# Side-chain swaps in a nanobody against an IPT/TIG domain

The target was the IPT/TIG domain of calmodulin-binding transcription activator homolog 1 from Caenorhabditis elegans.

Target sequence: EMTPSSSSLKGGQKMLVVGGYYRKGHEYKISFGRGRMMPAVLIHAGVLSCVIPPSAKPEVVQIRVFCNGQAISTASEFTYE

Starting nanobody, numbered sequentially: EVQLVESGGGLVQAGDSLRLSCTASGRSISDLATAWFRQAPGKEREFVSVILSRYGYTDYADSVRGRFSISADSAKNTVYLQMNSLKPEDTAVYYCAVKINIKGIVHSSVRNYDHWGQGTQVTVSS

The predicted pose of the binder on its target:
């Protein structure tokens, strides 16, 4: 059984998002729920990296990948603990 | 179901090398994120290294960067951790762990891994 992505409330660790068709020269960001948009760096073919933002409380949020301001992924769950 | 078998631990002298192996069954390592963690007595389990072999991505904890190297052999469905220039502070039980769904992974976090091996002891004497 798969374990969903999770982090402590402090944030600051890197999260990798893998498997997409990501292209050099495009601007990527990853949203962590409403209002928390983090820059994402293409570090390998098919691999984005971003720093996880902190959260004030334990919660489950939806994450999405954006390219040049447009959502390019469906939402996935991310848990702050 | 994924099963993991670690091997290669032992007692060595400071400055020596060891290679740990983690052989997976049930799924191809190319579909997994495979990591090594270690736990010294009285300490929390800490991240050592990760490989996402399909993507050619590796990463290391700062404490081992430059000394340890992670690699994969897809034909044997095995991930290796080559540990060089071993120090007494590397003494720990080393665990292999995998995450099956790698769409979003906090690779340094114990909680993100689905299956764990039973561990192999590495002891480095001074």
């Amino acid at each position: 059984e798969m374990t969903p992505s999770s982090s402590s409330l402090k944030g600051g660790q890197k999260m990798l998002v893998v498997g997409g068709y990501y292209r050099k020269g495009h601007e990527y960001k990853i949203s962590f729920g409403r209002g928390r948009m983090m820059p994402a760096v293409l570090i390998h073919a098919g691999v984005l990296s971003c720093v996880i933002p902190p959260s004030a409380k334990p919660e489950v949020v939806q994450i999405r990948v954006f390219c040049n301001g447009q959502a390019i992924s469906t939402a996935s769950e991310f848990t702050y603990e | 179901e994924v099963q993991l078998v670690e091997s290669g631990g032992g007692l060595v002298q400071a400055g020596d090398s060891l290679r740990l192996s983690c052989t997976a069954s049930g799924r191809s390592i190319s579909d997994l994120a495979t990591a090594w963690f270690r736990q010294a007595p009285g300490k929390e389990r800490e991240f050592v290294s990760v490989i996402l072999s399909r993507y050619g991505y590796t990463d290391y904890a700062d404490s081992v960067r430059g000394r340890f190297s992670i690699s994969a052999d897809s034909a044997k469905n095995t991930v290796y951790l080559q540990m060089n220039s071993l120090k007494p502070e590397d003494t720990a039980v080393y665990y292999c762990a995998v995450k099956i769904n790698i769409k979003g992974i906090v690779h340094s976090s114990v909680r993100n891994y689905d299956h764990w091996g039973q561990g192999t002891q590495v002891t480095v004497s001074s």

All complex structures and effects on binding were computed, not measured.

## Design 1

The first swap put threonine in place of Gly104, in the binder's CDR3 loop, whose backbone hydrogen-bonded to target Ser5. Predicted binding was stronger than for the starting nanobody, and this design became the reference for the next.

Threonine kept the backbone bond and added a side-chain hydrogen bond to Ser5, while binder Tyr55 lost contact with target Val47. The gain probably came from occupying space that glycine had left empty.

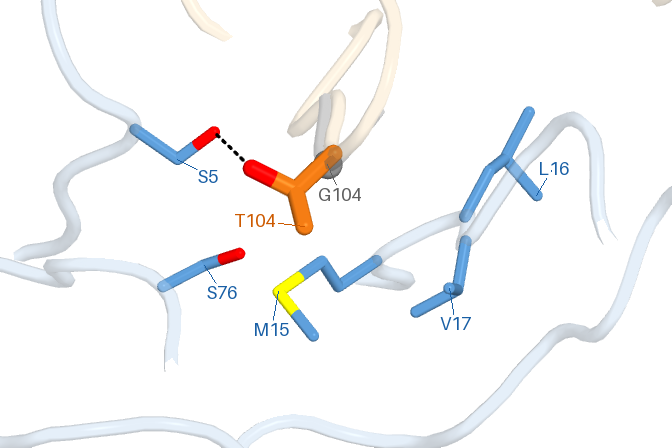
Threonine (orange) in place of Gly104 (gray), with target residues including Ser5 and Met15 in blue. The close-ups each come from a single predicted structure, whose polar contacts are dashed; only those that persist from model to model count as bonds in the text.

## Design 2

Valine went in place of binder Ile105, which shared a backbone hydrogen bond with target Leu16. The predicted effect was neutral, so isoleucine stayed. Valine preserved the bond and rested against Leu16; a link between backbones plausibly depended little on the exact aliphatic side chain.

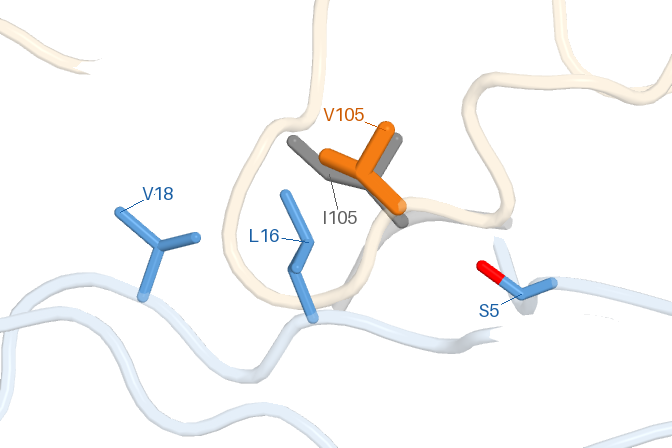
Valine in place of Ile105, beside target Ser5, Leu16 and Val18.

## Design 3

This design had aspartate in place of Ile102, a CDR3 residue that only grazed target Val18. Predicted binding was weaker, and the swap was dropped.

Aspartate lay against target Met2, which lost its contact with binder Asp114. A carboxylate is costly to strip of water beside nonpolar groups, which may have outweighed the packing gained elsewhere.

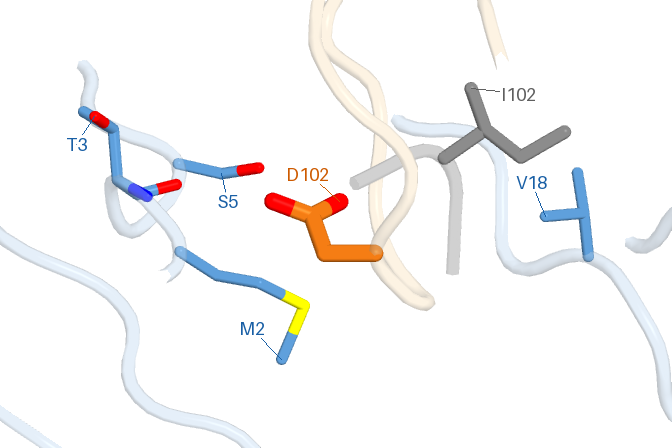
Aspartate in place of Ile102, with target Met2, Thr3, Ser5 and Val18.

## Design 4

CDR3 received glycine in place of Lys103 and aspartate in place of Ser109. The lysine's backbone had paired with that of target Val18, and the serine had brushed target Gln13. Predicted binding was essentially unchanged, and neither swap was kept.

Glycine retained the pairing, and Asp109 remained peripheral. New backbone bonds to target Thr3 may have offset losses that included the bond from binder Lys99 to that residue.

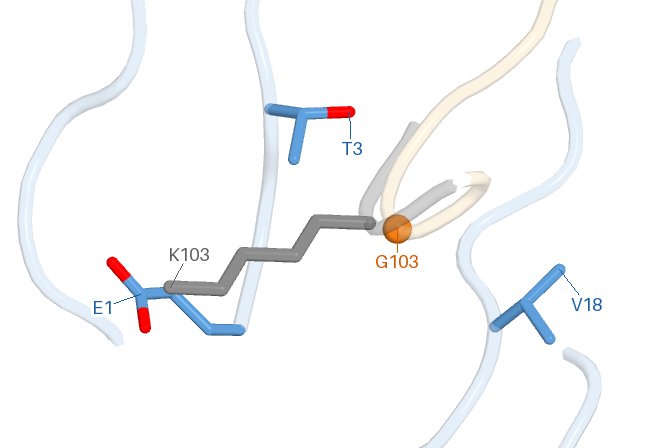
Glycine in place of Lys103, near target Glu1, Thr3 and Val18.

## Design 5

Aspartate in place of binder Ser109, at the edge of target Gln13, was next tried alone. The predicted effect was negligible, and the reference stood. Aspartate merely skimmed target Ser6, Ser7, Ser8 and Gln13, none of which offered a complementary charge.

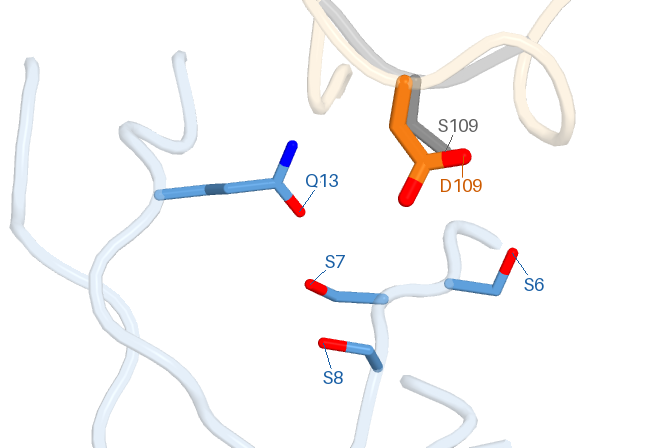
Aspartate in place of Ser109, alongside target Ser6, Ser7, Ser8 and Gln13.

## Design 6

Valine in place of binder Ile105 was combined with aspartate in place of Ser109, altering the residues that bonded to target Leu16 and grazed target Gln13. Although each swap had been neutral alone, their joint predicted effect was negative, and the pair was discarded.

The Leu16 bond survived, but binder Gly56 and Lys99 lost hydrogen bonds to target His44 and Thr3, and binder Ile100 left target Met2. These indirect losses may have exceeded the gains in packing elsewhere.

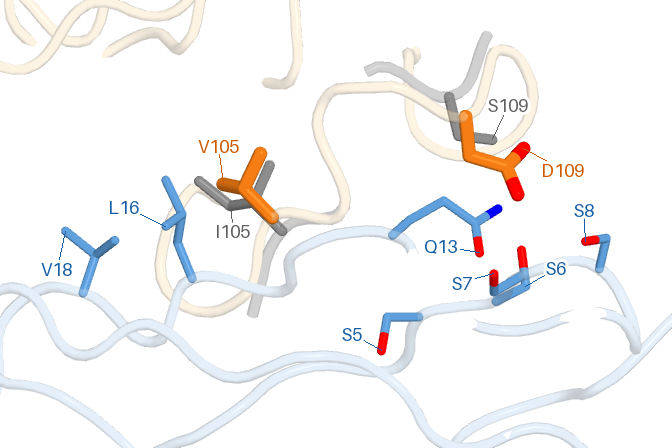
Valine in place of Ile105 and aspartate in place of Ser109, with target residues including Gln13 and Leu16.

## Design 7

CDR3 took proline in place of His107 and threonine in place of Asn112. Histidine had leaned on target Lys14 and Leu16; asparagine had touched target Ser5 and hydrogen-bonded to the Ser6 backbone. Predicted binding grew stronger, and both swaps joined Thr104 in the reference.

Proline kept the Leu16 contact, while Thr112 scarcely reached target Thr3. Binder Thr104 traded its side-chain bond to Ser5 for packing against target Met15, and binder Tyr55 regained target Val47 but lost a bond to target His44. Better nonpolar fit or a stiffer loop may have repaid the lost hydrogen bonds, though neither swap could be credited separately.

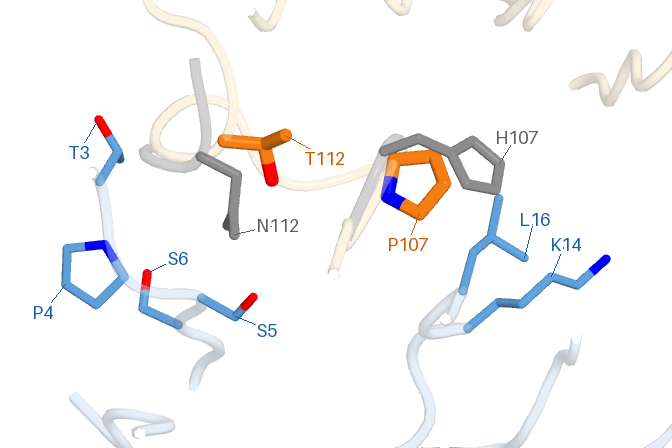
Proline in place of His107 and threonine in place of Asn112, with target residues including Thr3, Ser6, Lys14 and Leu16.

## Design 8

Methionine was tried in place of binder Pro107, which sat against target Leu16. The result was weaker predicted binding, so proline remained.

Methionine contacted target Lys14 instead, and binder Thr104 left target Met15. The hydrogen bonds to target Ser5 and His44 returned, suggesting that they mattered less than nonpolar packing or proline's rigidity.

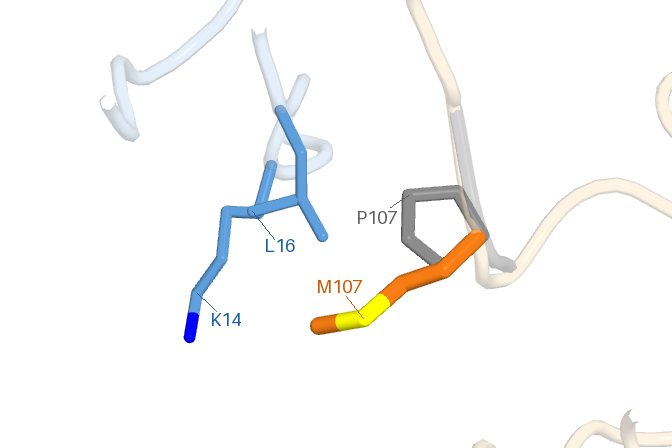
Methionine in place of Pro107, beside target Lys14 and Leu16.

## Design 9

The swaps were asparagine in place of Asp59 in CDR2 and tyrosine in place of Arg111 in CDR3. The old residues formed salt bridges with target Lys14 and Glu81, respectively. The predicted effect was negative, and both swaps were rejected.

Asparagine found no lasting partner, and tyrosine only brushed target Ser6. Lost charge pairing was the likely cause, but this design could not separate the two bridges.

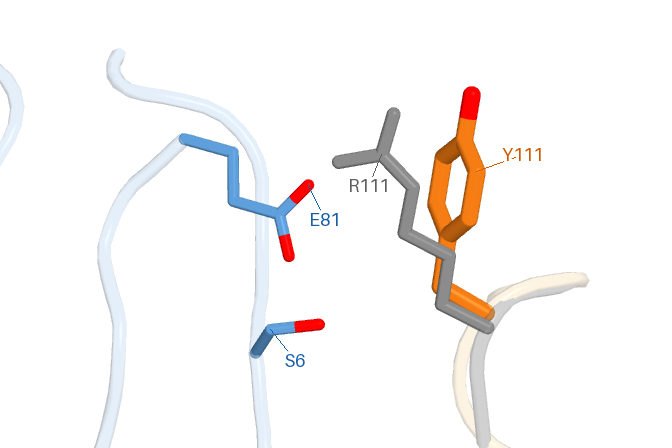
Tyrosine in place of Arg111, with target Ser6 and Glu81.

## Design 10

Isoleucine went in place of Thr58, a CDR2 residue without consistent target contact. Predicted binding stayed about level, and threonine was retained. Isoleucine just reached target His44, apparently too lightly to matter.

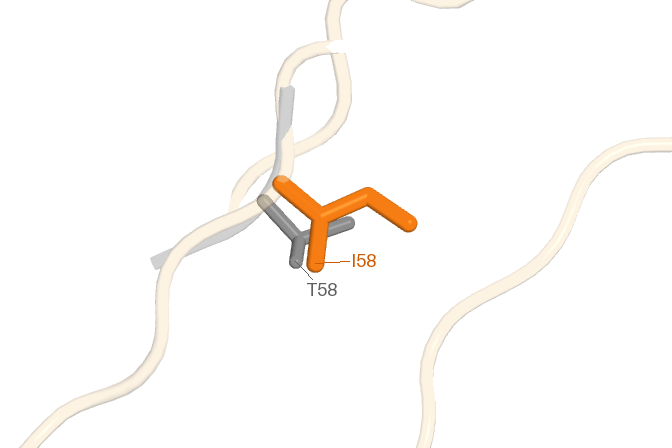
Isoleucine in place of Thr58, with no target residue near enough to be drawn.

## Design 11

Aspartate in place of binder Ser109 was tried on the newer reference, where serine lightly touched target Ser6 and Gln13. Again the predicted effect was neutral, and serine stayed. Aspartate added only a glancing contact with target Ser7, consistent with a position on the rim.

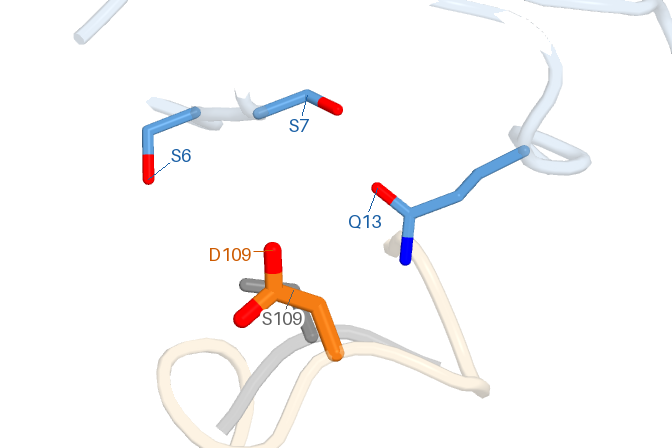
Aspartate in place of Ser109, near target Ser6, Ser7 and Gln13.

## Design 12

CDR2 received tryptophan in place of Leu52 and lysine in place of Tyr55. Leucine had contacted target Val18, and tyrosine had covered target Val18, Gly19 and Val47. Predicted binding weakened, and the reference was kept.

Tryptophan reached Val18 and Val47, while lysine lay along target His44 and Val47 and hydrogen-bonded to His44 and Ala45. Binder Gly56 and Tyr57 both lost hold of His44. Removing the tyrosine ring or crowding the loop could have been responsible.

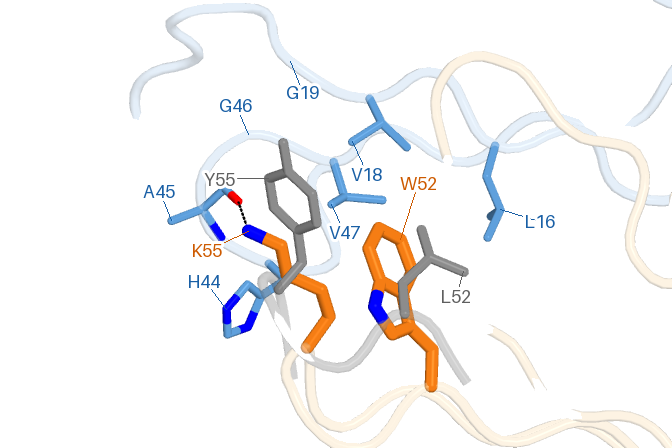
Tryptophan in place of Leu52 and lysine in place of Tyr55, with target residues including Val18, His44 and Val47.

## Design 13

Leucine was put in place of binder Ile105, the backbone partner of target Leu16. With no appreciable change in predicted binding, the swap was set aside. Like valine, leucine kept the bond and touched Leu16, again suggesting tolerance of similar aliphatic shapes.

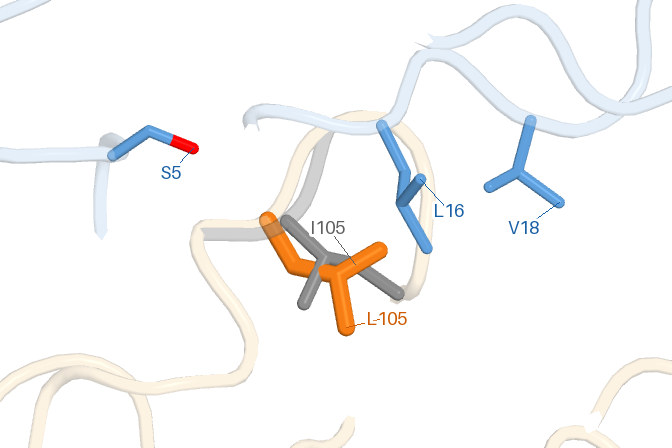
Leucine in place of Ile105, beside target Ser5, Leu16 and Val18.

## Design 14

This design carried isoleucine in place of Gly56 in CDR2, whose backbone bonded to target His44. Its predicted effect was neutral, so glycine remained. Isoleucine kept the bond and settled against His44 as binder Tyr57 lost that contact, perhaps an even exchange.

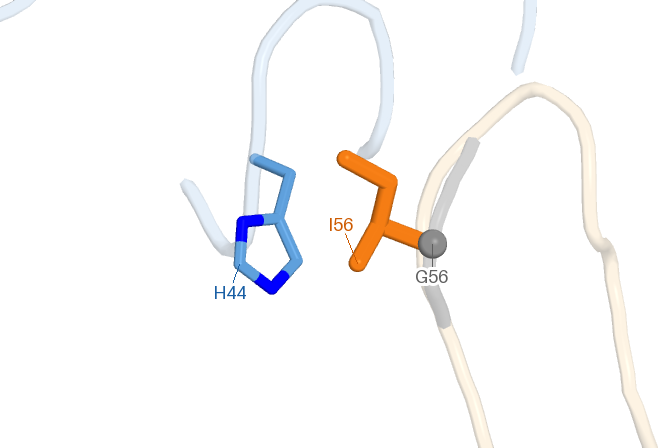
Isoleucine in place of Gly56, next to target His44.

## Design 15

Isoleucine went in place of binder Thr104, which touched target Met15 and bonded through its backbone to target Ser5. Predicted binding was stronger, making this design the reference.

Isoleucine packed against both Ser5 and Met15, without the hydrogen bond. The progression from glycine through threonine to isoleucine suggested that this site rewarded nonpolar filling more than polar bonding.

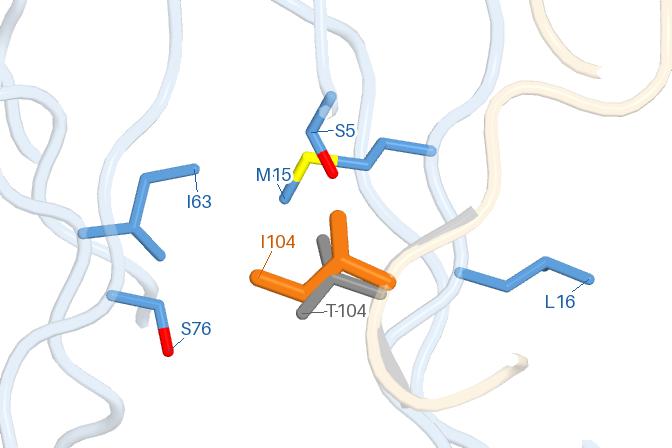
Isoleucine in place of Thr104, among target Ser5, Met15, Leu16, Ile63 and Ser76.

## Design 16

The binder took glycine in place of Asp59, the salt-bridge partner of target Lys14, and arginine in place of Ser108, which hydrogen-bonded to target Gln13. Predicted binding held steady, and neither swap was adopted.

Both interactions disappeared, while binder Ile104 gained contacts with target Ile63 and Ser76. Either that packing compensated or the polar links contributed little. The latter would point to Arg111 as the greater loss in design 9.

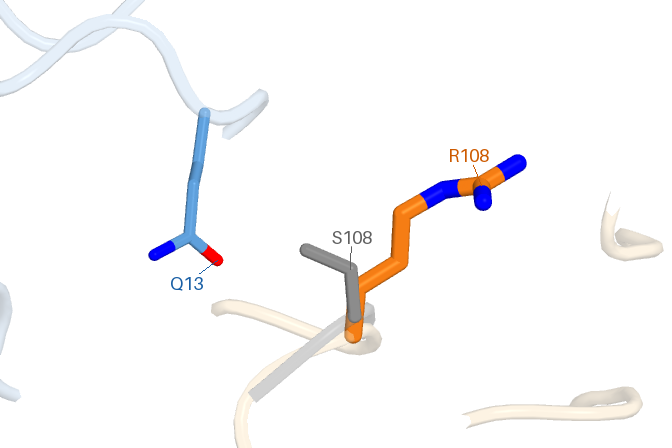
Arginine in place of Ser108, with target Gln13.

## Design 17

At the end of CDR3 came leucine in place of Tyr113 and glutamate in place of Asp114. Tyrosine had grazed target Thr3, and aspartate had hydrogen-bonded to it. The predicted effect was negative, and the pair was dropped.

Glutamate kept the bond and added packing on Thr3, whereas leucine made no stable contact. These small differences did not explain the outcome.

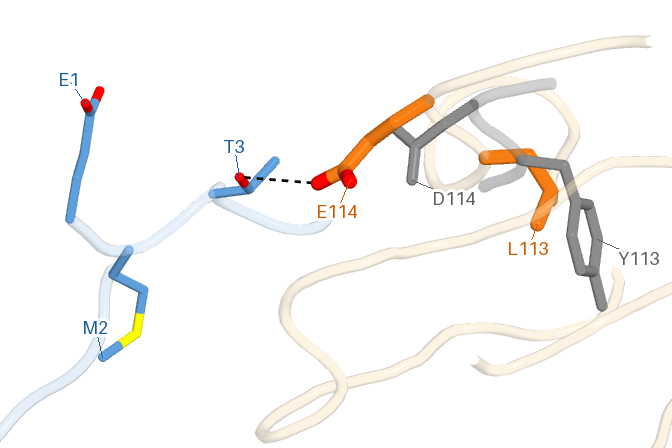
Leucine in place of Tyr113 and glutamate in place of Asp114, near target Glu1, Met2 and Thr3.

## Design 18

Isoleucine in place of binder Val106 accompanied serine in place of Thr112. Valine had nestled against target Gln13 and Ile52, and threonine had barely met target Thr3. Predicted binding was much the same, and the reference stood.

Isoleucine extended the packing to target Met15 and Phe78, while serine had no persistent contact. The extra bulk apparently added little, unless the two swaps cancelled.

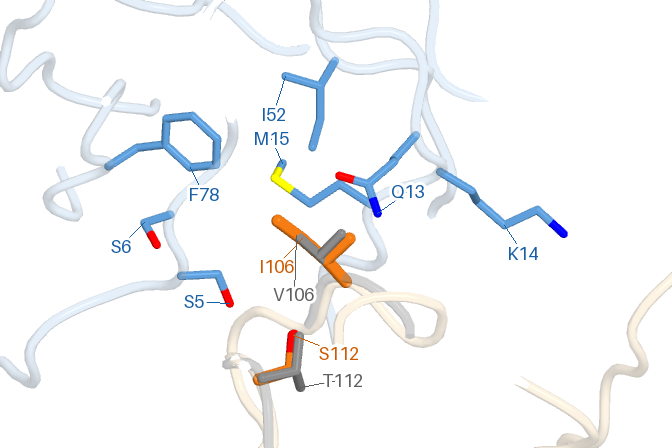
Isoleucine in place of Val106 and serine in place of Thr112, with target residues including Gln13, Met15, Ile52 and Phe78.

## What the predictions favored

Design 15 was the best overall, with far stronger predicted binding than the starting nanobody. It carried isoleucine in place of Gly104, proline in place of His107 and threonine in place of Asn112.

Final sequence: EVQLVESGGGLVQAGDSLRLSCTASGRSISDLATAWFRQAPGKEREFVSVILSRYGYTDYADSVRGRFSISADSAKNTVYLQMNSLKPEDTAVYYCAVKINIKIIVPSSVRTYDHWGQGTQVTVSS

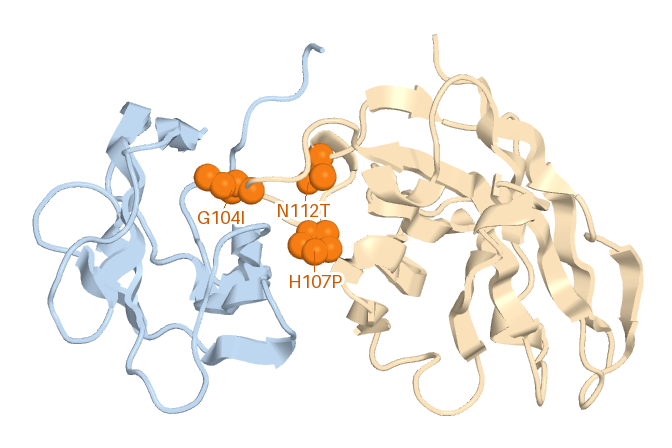
The final complex, with the target pale blue, the binder pale orange and the changed side chains as orange spheres.

The predictions favored a CDR3 whose backbone at 103 and 105 paired with target Val18 and Leu16, supported by nonpolar side chains: isoleucine at 104 against target Met15, a branched aliphatic residue at 106 against target Ile52, and proline at 107 against Leu16. Proline arrived together with threonine at 112, so their shares remained unresolved.

In CDR2, the favored design kept Leu52, Tyr55 and Tyr57 over the nonpolar surface of target Leu16, Val18, Ile43 and Val47. Among its polar contacts, the bridge from binder Arg111 to target Glu81 appeared worth preserving, as did the bonds from binder Lys99 and Asp114 to target Thr3.

The predictions disfavored aspartate at binder position 102, methionine at 107, and the paired swaps at 52 and 55, 59 and 111, and 113 and 114. Single swaps at 56, 58, 105 and 109 brought no gain, and two individually neutral swaps weakened predicted binding when combined.